# Mutating a nanobody against an Acidiplasma homing endonuclease domain protein

The target was a LAGLIDADG homing endonuclease domain-containing protein from Acidiplasma.

Target sequence: MKGSIYRKRYILAYSENGDELDKYLFYSMGIKRKYRYKNYRIYLANQFNRNNVIKKIEYHGGRVEYVSGTLKKCKKILGSEIIKTLN

Starting nanobody and first template, numbered sequentially: QVQLAESGGGLVQAGGSLRLSCAASGRTFDLEVMGWFRQAPGKERDFVAGILLSNGRTYYADSVKGRFTITRDNYKNTLYLQMDSLKPEDTAVYYCKGIEIPDDEEEPISVWGQGTLVTVSS

In silico complex, binder last:
């Protein structure tokens, strides 16, 4: 039990079909969507399933923009993408 | 929460200059983006300029590049828009916008000021 410490991995992704991606990741892996803005999503994974979640995002037409151990860093990157979309 | 108040609008002749201010008050900790928008009569609200608060990077609509400058005074929580070489087509109500990205929400929160009128006469 002590050697199974789960570390958070926040995944910032882009998908033109984000609502479908949300459903797919939740029902296939139990992955929760923590944040949503237009086509951007932040998903919560851990160090063990992170790579599989990334592969599933990409298989379903998404693009991973950033991965971080903290939500704050993903939100900073999201702010940069938000301002680019305001035009 | 966050409130935005614009000031500095008025009547100015073509070729003139004007500086708009936007004072942010309340709980500003989660603000990540600030910007200016404008709405001419009968038109939709259009982006003018924005600034990313984390690193100060600025963005401009093509129609105002080289003429308008967005800046921020972090000490006073105030956003500025310096407008130079004004043209009649710059006539609009100018709105300040803030975007919060709070940890305890699932989506960004947009906040708008009430607007300030800029009229540019020929």

All structures and binding outcomes here were predicted, not measured.

## Val33Ile, Ile99Val and Asp103Asn

With Val33Ile, Ile99Val and Asp103Asn, the modelled complex seemed far more loosely bound. In the template, Val33 lay against target Gly79 and Ile83, Ile99 met target Ile82 and Leu86, and Asp103 formed a salt bridge with target Lys75. The mutant could not be placed reliably, and no single mutation could be blamed.

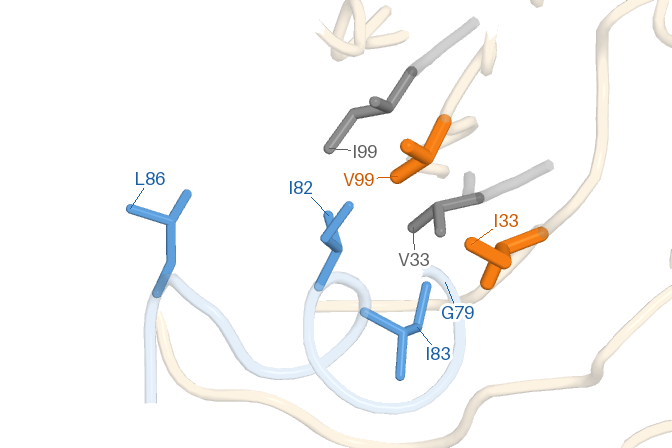
Val33Ile and Ile99Val near target Gly79, Ile82, Ile83 and Leu86, with old side chains gray, new ones orange and target residues blue. Only one of the repeated predictions is pictured each time, with dashes for its possible hydrogen bonds; the text goes by what most predictions agree on, which may be fewer bonds.

## Glu106Ile

The Glu106Ile mutant was predicted to bind less avidly than the template. This CDR3 position kept its backbone hydrogen bond with target Arg36 but lost its salt bridge to target Arg33, and binder Ile99 lost contact with target Leu86. The acidic side chain probably mattered beside this basic stretch of the target.

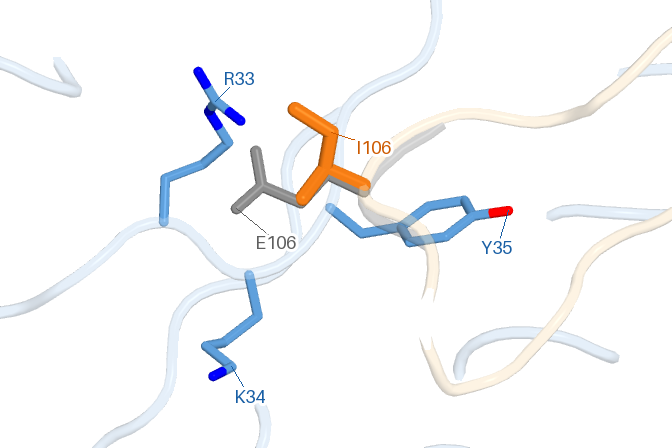
Glu106Ile beside target Arg33, Lys34 and Tyr35.

## Gly50Asp

Where Gly50Asp was made, predicted affinity slipped. Gly50 in CDR2 had only grazed target Ile83, and the mutant had no dependable placement. A side chain may have been hard to accommodate there, particularly a charged one beside a hydrophobic residue.

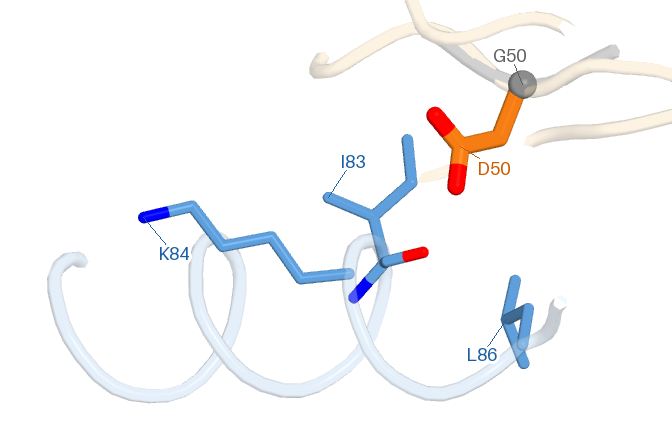
Gly50Asp laid onto the template's pose, near target Ile83, Lys84 and Leu86.

## Leu52Met and Glu106Gly

Tried Leu52Met with Glu106Gly; binding dropped sharply, per model. Binder Leu52 had rested on target Gly79 and Ser80, while binder Glu106 had paired with target Arg33. No clear binding mode emerged. Losing the acid again may have contributed, but its effect could not be separated from the methionine's.

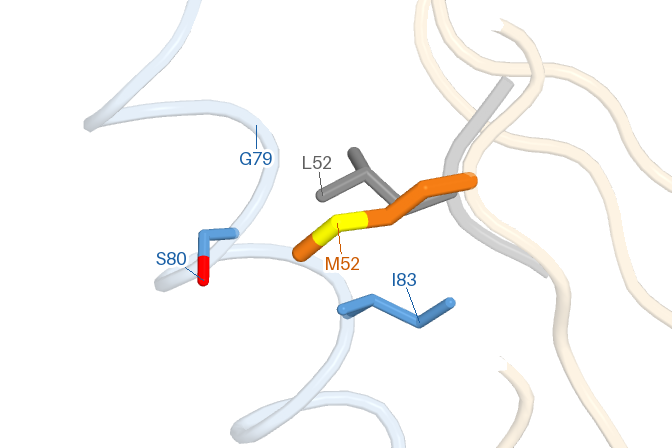
Leu52Met laid onto the template's pose, near target Gly79, Ser80 and Ile83.

## Ile101Leu and Glu105Ser

With Ile101Leu and Glu105Ser, the binder was predicted to hold the target more firmly. Leu101 in CDR3 kept isoleucine's contacts with target Tyr35 and Lys75, reached target Ile82 and added a backbone hydrogen bond to Lys75. Binder position 105 only brushed target Lys34 and Tyr35, before and after. The contacts suggested that leucine's shape fitted better, although neither mutation was tested alone. This mutant became the template.

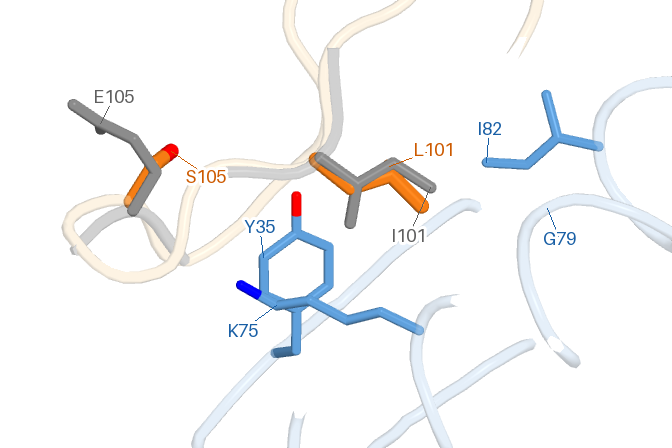
Ile101Leu and Glu105Ser with target Tyr35, Lys75, Gly79 and Ile82.

## Tyr59Val, Pro102Tyr and Glu107Lys

With Tyr59Val, Pro102Tyr and Glu107Lys, the computed complex seemed much more loosely bound. Binder Val59 still touched target Ile83, and binder Tyr102 kept the backbone hydrogen bond to target Lys75. Binder Lys107 retained its backbone bond to target Tyr35 but lost glutamate's packing and salt bridge with target Arg36.

Binder Phe37 and Ile99 also came away from target Leu86, though binder Val33 gained target Ile82. Placing a positive charge beside an arginine was a plausible, unisolated cause of the decline.

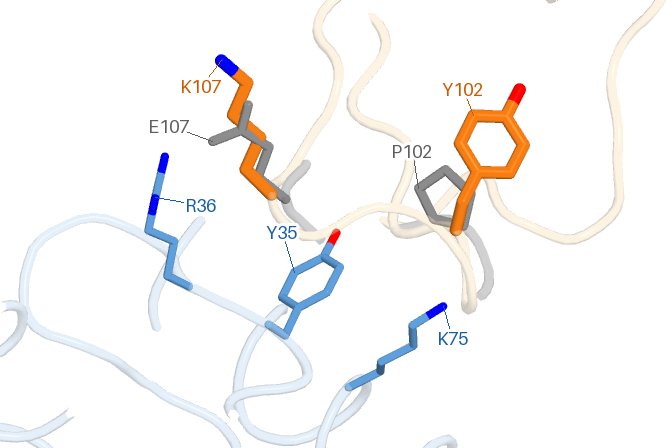
Glu107Lys and Pro102Tyr with target Tyr35, Arg36 and Lys75.

## Leu52Met, Leu101Asp and Asp103Asn

The mutant carrying Leu52Met, Leu101Asp and Asp103Asn was expected to bind far less avidly than the template. It gave no trustworthy complex. Besides altering the contact with target Gly79 and Ser80, it put a charge where leucine had met target Tyr35 and Ile82, and neutralized the acid paired with target Lys75. Any of these could have hurt.

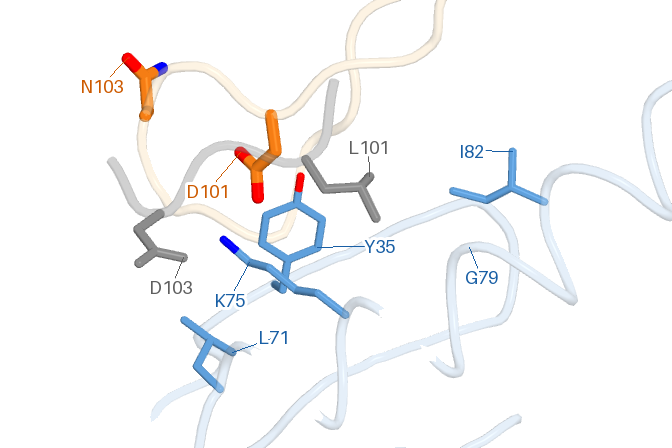
Leu101Asp and Asp103Asn laid onto the template's pose, near target Tyr35, Lys75 and Ile82.

## Leu52Val, Glu106Val and Pro108Glu

Where Leu52Val, Glu106Val and Pro108Glu were made, predicted affinity fell steeply. The binder's position became uncertain. Its Pro108 had nestled against target Tyr35, Tyr37 and Ile82, a largely nonpolar patch that probably suited glutamate poorly. The valines also shortened the side chain facing target Gly79 and removed the partner of target Arg33.

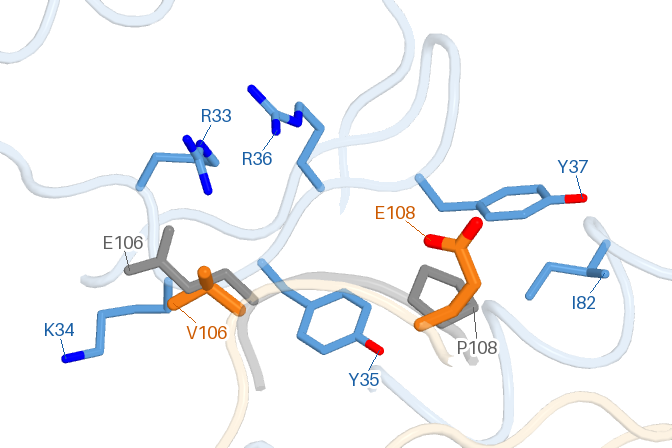
Glu106Val and Pro108Glu with target Arg33 through Tyr37 and Ile82.

## Val33Ile, Ser54Gln and Pro108Gly

Tried Val33Ile, Ser54Gln and Pro108Gly; binding rose, per model. The larger Ile33 in CDR1 added target Ile82 to its contacts with Gly79 and Ile83. Gln54 in CDR2 stayed against target Lys76 and, being longer than serine, could hydrogen-bond to its backbone. Gly108 in CDR3 traded proline's packing for a backbone hydrogen bond with target Arg36, perhaps helped by glycine's flexibility and free amide hydrogen.

Elsewhere, binder Ile99 gained target Tyr37 and lost Leu86, while binder Leu101 shifted its packing from target Lys75 and Ile82 to Leu78. Binder Lys97 came near the like charge of target Lys38. Credit could not be divided among the mutations, and all three entered the template.

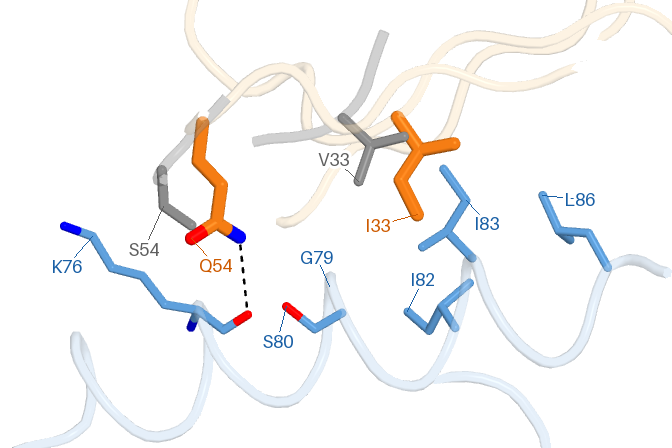
Val33Ile and Ser54Gln with target Lys76, Gly79, Ile82 and Ile83.

## Ile33Thr and Gly50Arg

With Ile33Thr and Gly50Arg, the modelled binder held the target far less firmly. No reliable arrangement was found. Threonine offered less nonpolar surface to target Gly79, Ile82 and Ile83, and arginine added bulk and charge near Ile83, so both may have disturbed packing on that helix.

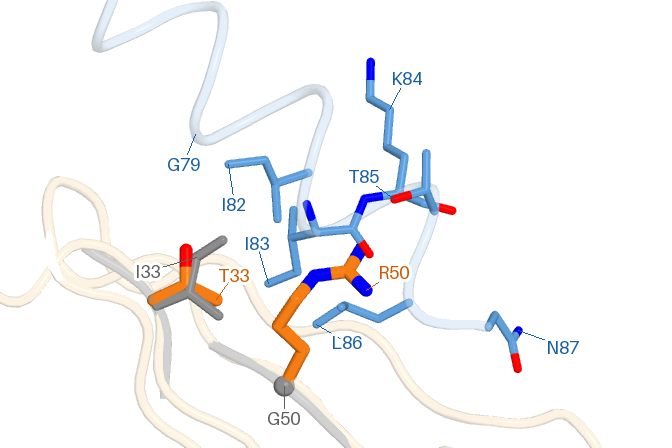
Ile33Thr and Gly50Arg laid onto the template's pose, near target Gly79, Ile82, Ile83 and Leu86.

## Tyr59Phe, Pro102Ala and Ser110Gly

With Tyr59Phe, Pro102Ala and Ser110Gly, the predicted complex seemed far looser. In the template, Tyr59 leaned on target Ile83, the Pro102 backbone bonded to target Tyr35 and Lys75, and Ser110 skimmed target Tyr37 and Lys38. The mutant's geometry was unresolved, and those contacts did not explain so large a loss. A floppier CDR3 was one possibility.

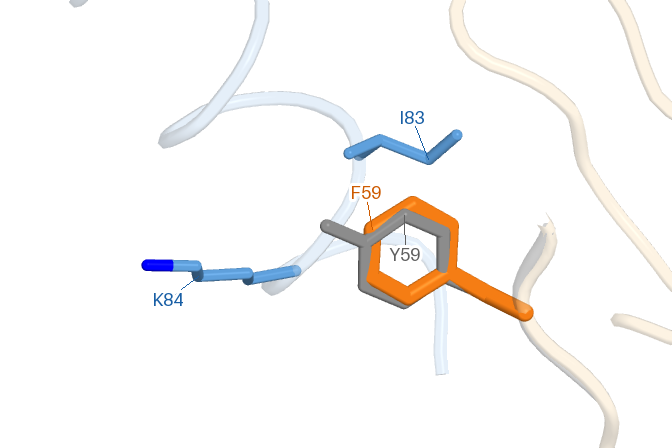
Tyr59Phe laid onto the template's pose, near target Ile83 and Lys84.

## Ile33Gln

The Ile33Gln mutant was predicted to bind much less avidly than the template. Isoleucine had covered target Gly79, Ile82 and Ile83, and this mutation alone left the binder without a convincing placement. A polar amide was probably a poor match for that hydrophobic helix face.

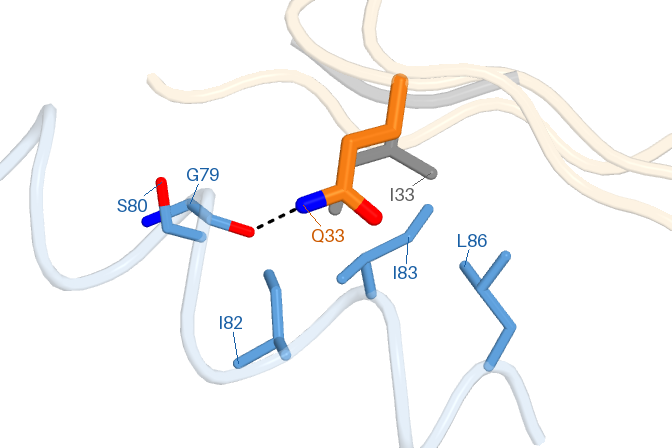
Ile33Gln with target Gly79, Ile82, Ile83 and Leu86.

## Leu52Gly, Pro102Phe and Glu106Leu

Where Leu52Gly, Pro102Phe and Glu106Leu were made, computed affinity plunged. In this template, Glu106 formed salt bridges with both target Arg33 and Lys34, which leucine could not replace. The mutant also gave up the side chain covering target Gly79 and Ser80, and a proline that may have braced CDR3. With no credible complex, these effects stayed entangled.

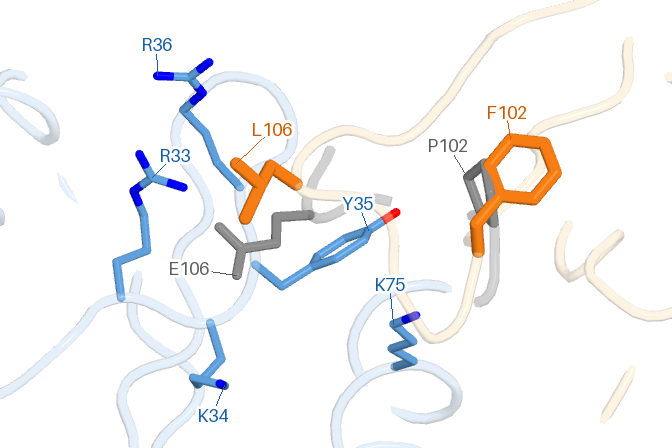
Glu106Leu and Pro102Phe with target Arg33 through Arg36 and Lys75.

## Ile99Leu

Tried Ile99Leu; binding dropped steeply, per model. Ile99 in CDR3 had sat against target Tyr37, and the mutant could not be positioned with any certainty. Since the two side chains have the same size and similar hydrophobicity, the position appeared sensitive to shape.

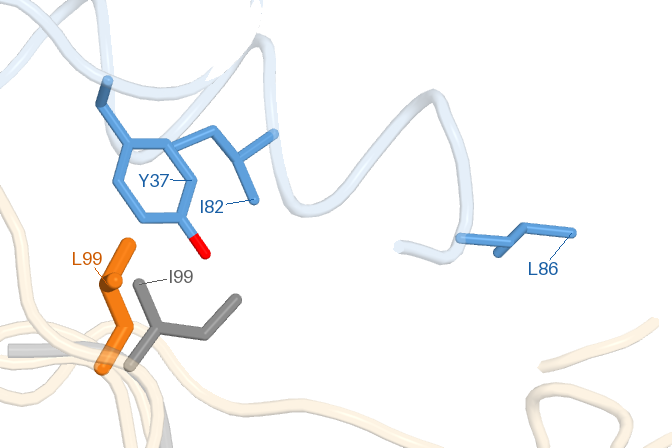
Ile99Leu with target Tyr37, Ile82 and Leu86.

## Gly50Phe and Leu52Ile

With Gly50Phe and Leu52Ile, the binder was expected to hold the target much less firmly. Its new contacts could not be read reliably. The aromatic ring may have crowded target Ile83, although isoleucine's different branching over target Gly79 and Ser80 could also have contributed.

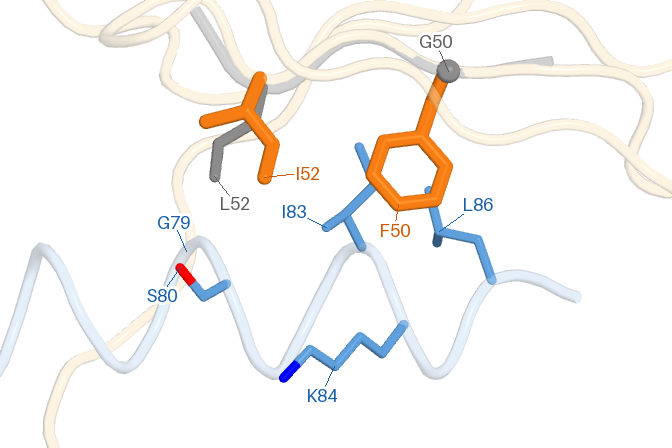
Leu52Ile and Gly50Phe laid onto the template's pose, near target Gly79, Ser80 and Ile83.

## Phe29Asp

With Phe29Asp, the modelled complex seemed more tightly bound. Neither residue at this CDR1 position made lasting contact with the target, but binder Ile99 regained target Leu86. Direct contacts did not explain the gain, which might have reflected a loop adjustment or added negative charge toward a basic target. The mutation joined the template.

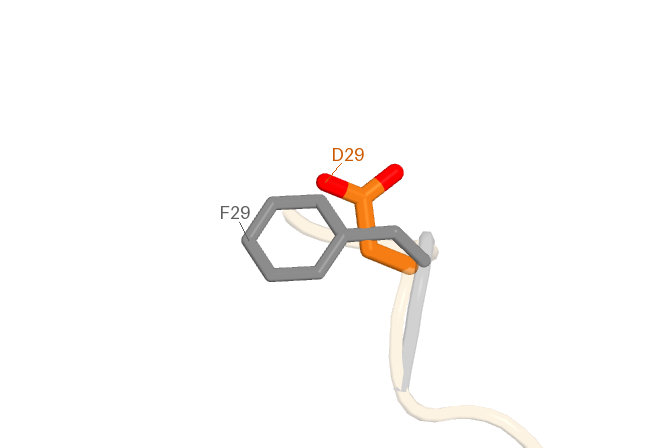
Phe29Asp, with no target residue close enough to be drawn.

## Gly50Arg and Ser105Gly

The mutant with Gly50Arg and Ser105Gly was predicted to bind far less avidly than the template. Binder Gly50 and Ser105 had made only glancing contact with target Ile83 and Tyr35, respectively, and the mutant found no settled orientation. Crowding at position 50 would fit every substitution tried there, though Ser105Gly was not ruled out.

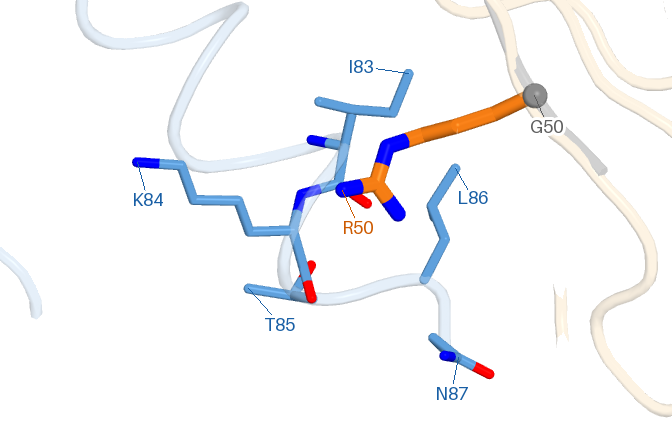
Gly50Arg laid onto the template's pose, near target Ile83 through Asn87.

## The resulting nanobody

The best design carried Phe29Asp, Val33Ile, Ser54Gln, Ile101Leu, Glu105Ser and Pro108Gly. It was predicted to bind far better than the starting nanobody, with a confidently modelled interface.

Final sequence: QVQLAESGGGLVQAGGSLRLSCAASGRTDDLEIMGWFRQAPGKERDFVAGILLQNGRTYYADSVKGRFTITRDNYKNTLYLQMDSLKPEDTAVYYCKGIELPDDSEEGISVWGQGTLVTVSS

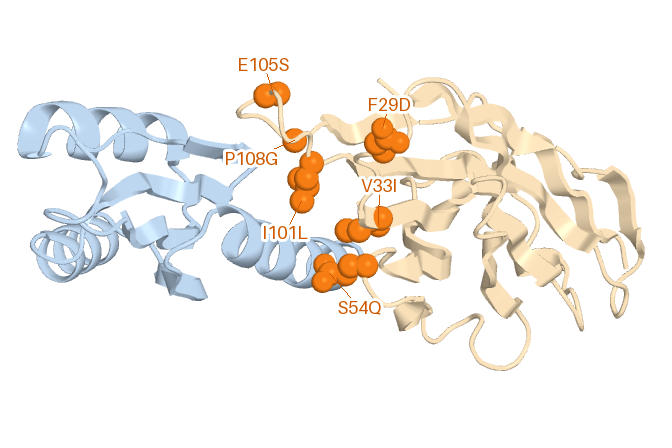
The final complex, with the target pale blue, the binder pale orange and side chains that differ from the start as orange spheres.

## What the predictions favored

Along the target helix, the predictions favored closely fitted hydrophobic side chains. Binder Ile33 covered target Ile82 and Ile83, binder Ile99 met target Tyr37, Ile82 and Leu86, and binder Leu101 met target Tyr35 and Leu78. The binder's Leu52, Tyr59 and framework Phe37 and Phe47 completed that surface, while its Gln54 bonded to the backbone of target Lys76.

Opposite the target's basic residues, they favored an acidic CDR3: Asp103 for target Lys75, Glu106 for target Arg33 and Lys34, and Glu107 for target Arg36. Of these acids, only Glu106 was tested alone. Backbone hydrogen bonds from binder Pro102 and residues 106 to 108 tied the loop to the target strand. Away from the interface, aspartate was preferred to phenylalanine at binder position 29.

Single mutations argued against a polar side chain at binder position 33, leucine at 99 and losing the acid at 106. Every mutant that replaced binder Gly50, Leu52 or Pro102 also fared worse in prediction, as did those with an acid at 101 or 108 or lysine at 107. Apart from Gly50Asp, however, those warnings rested on combined mutations.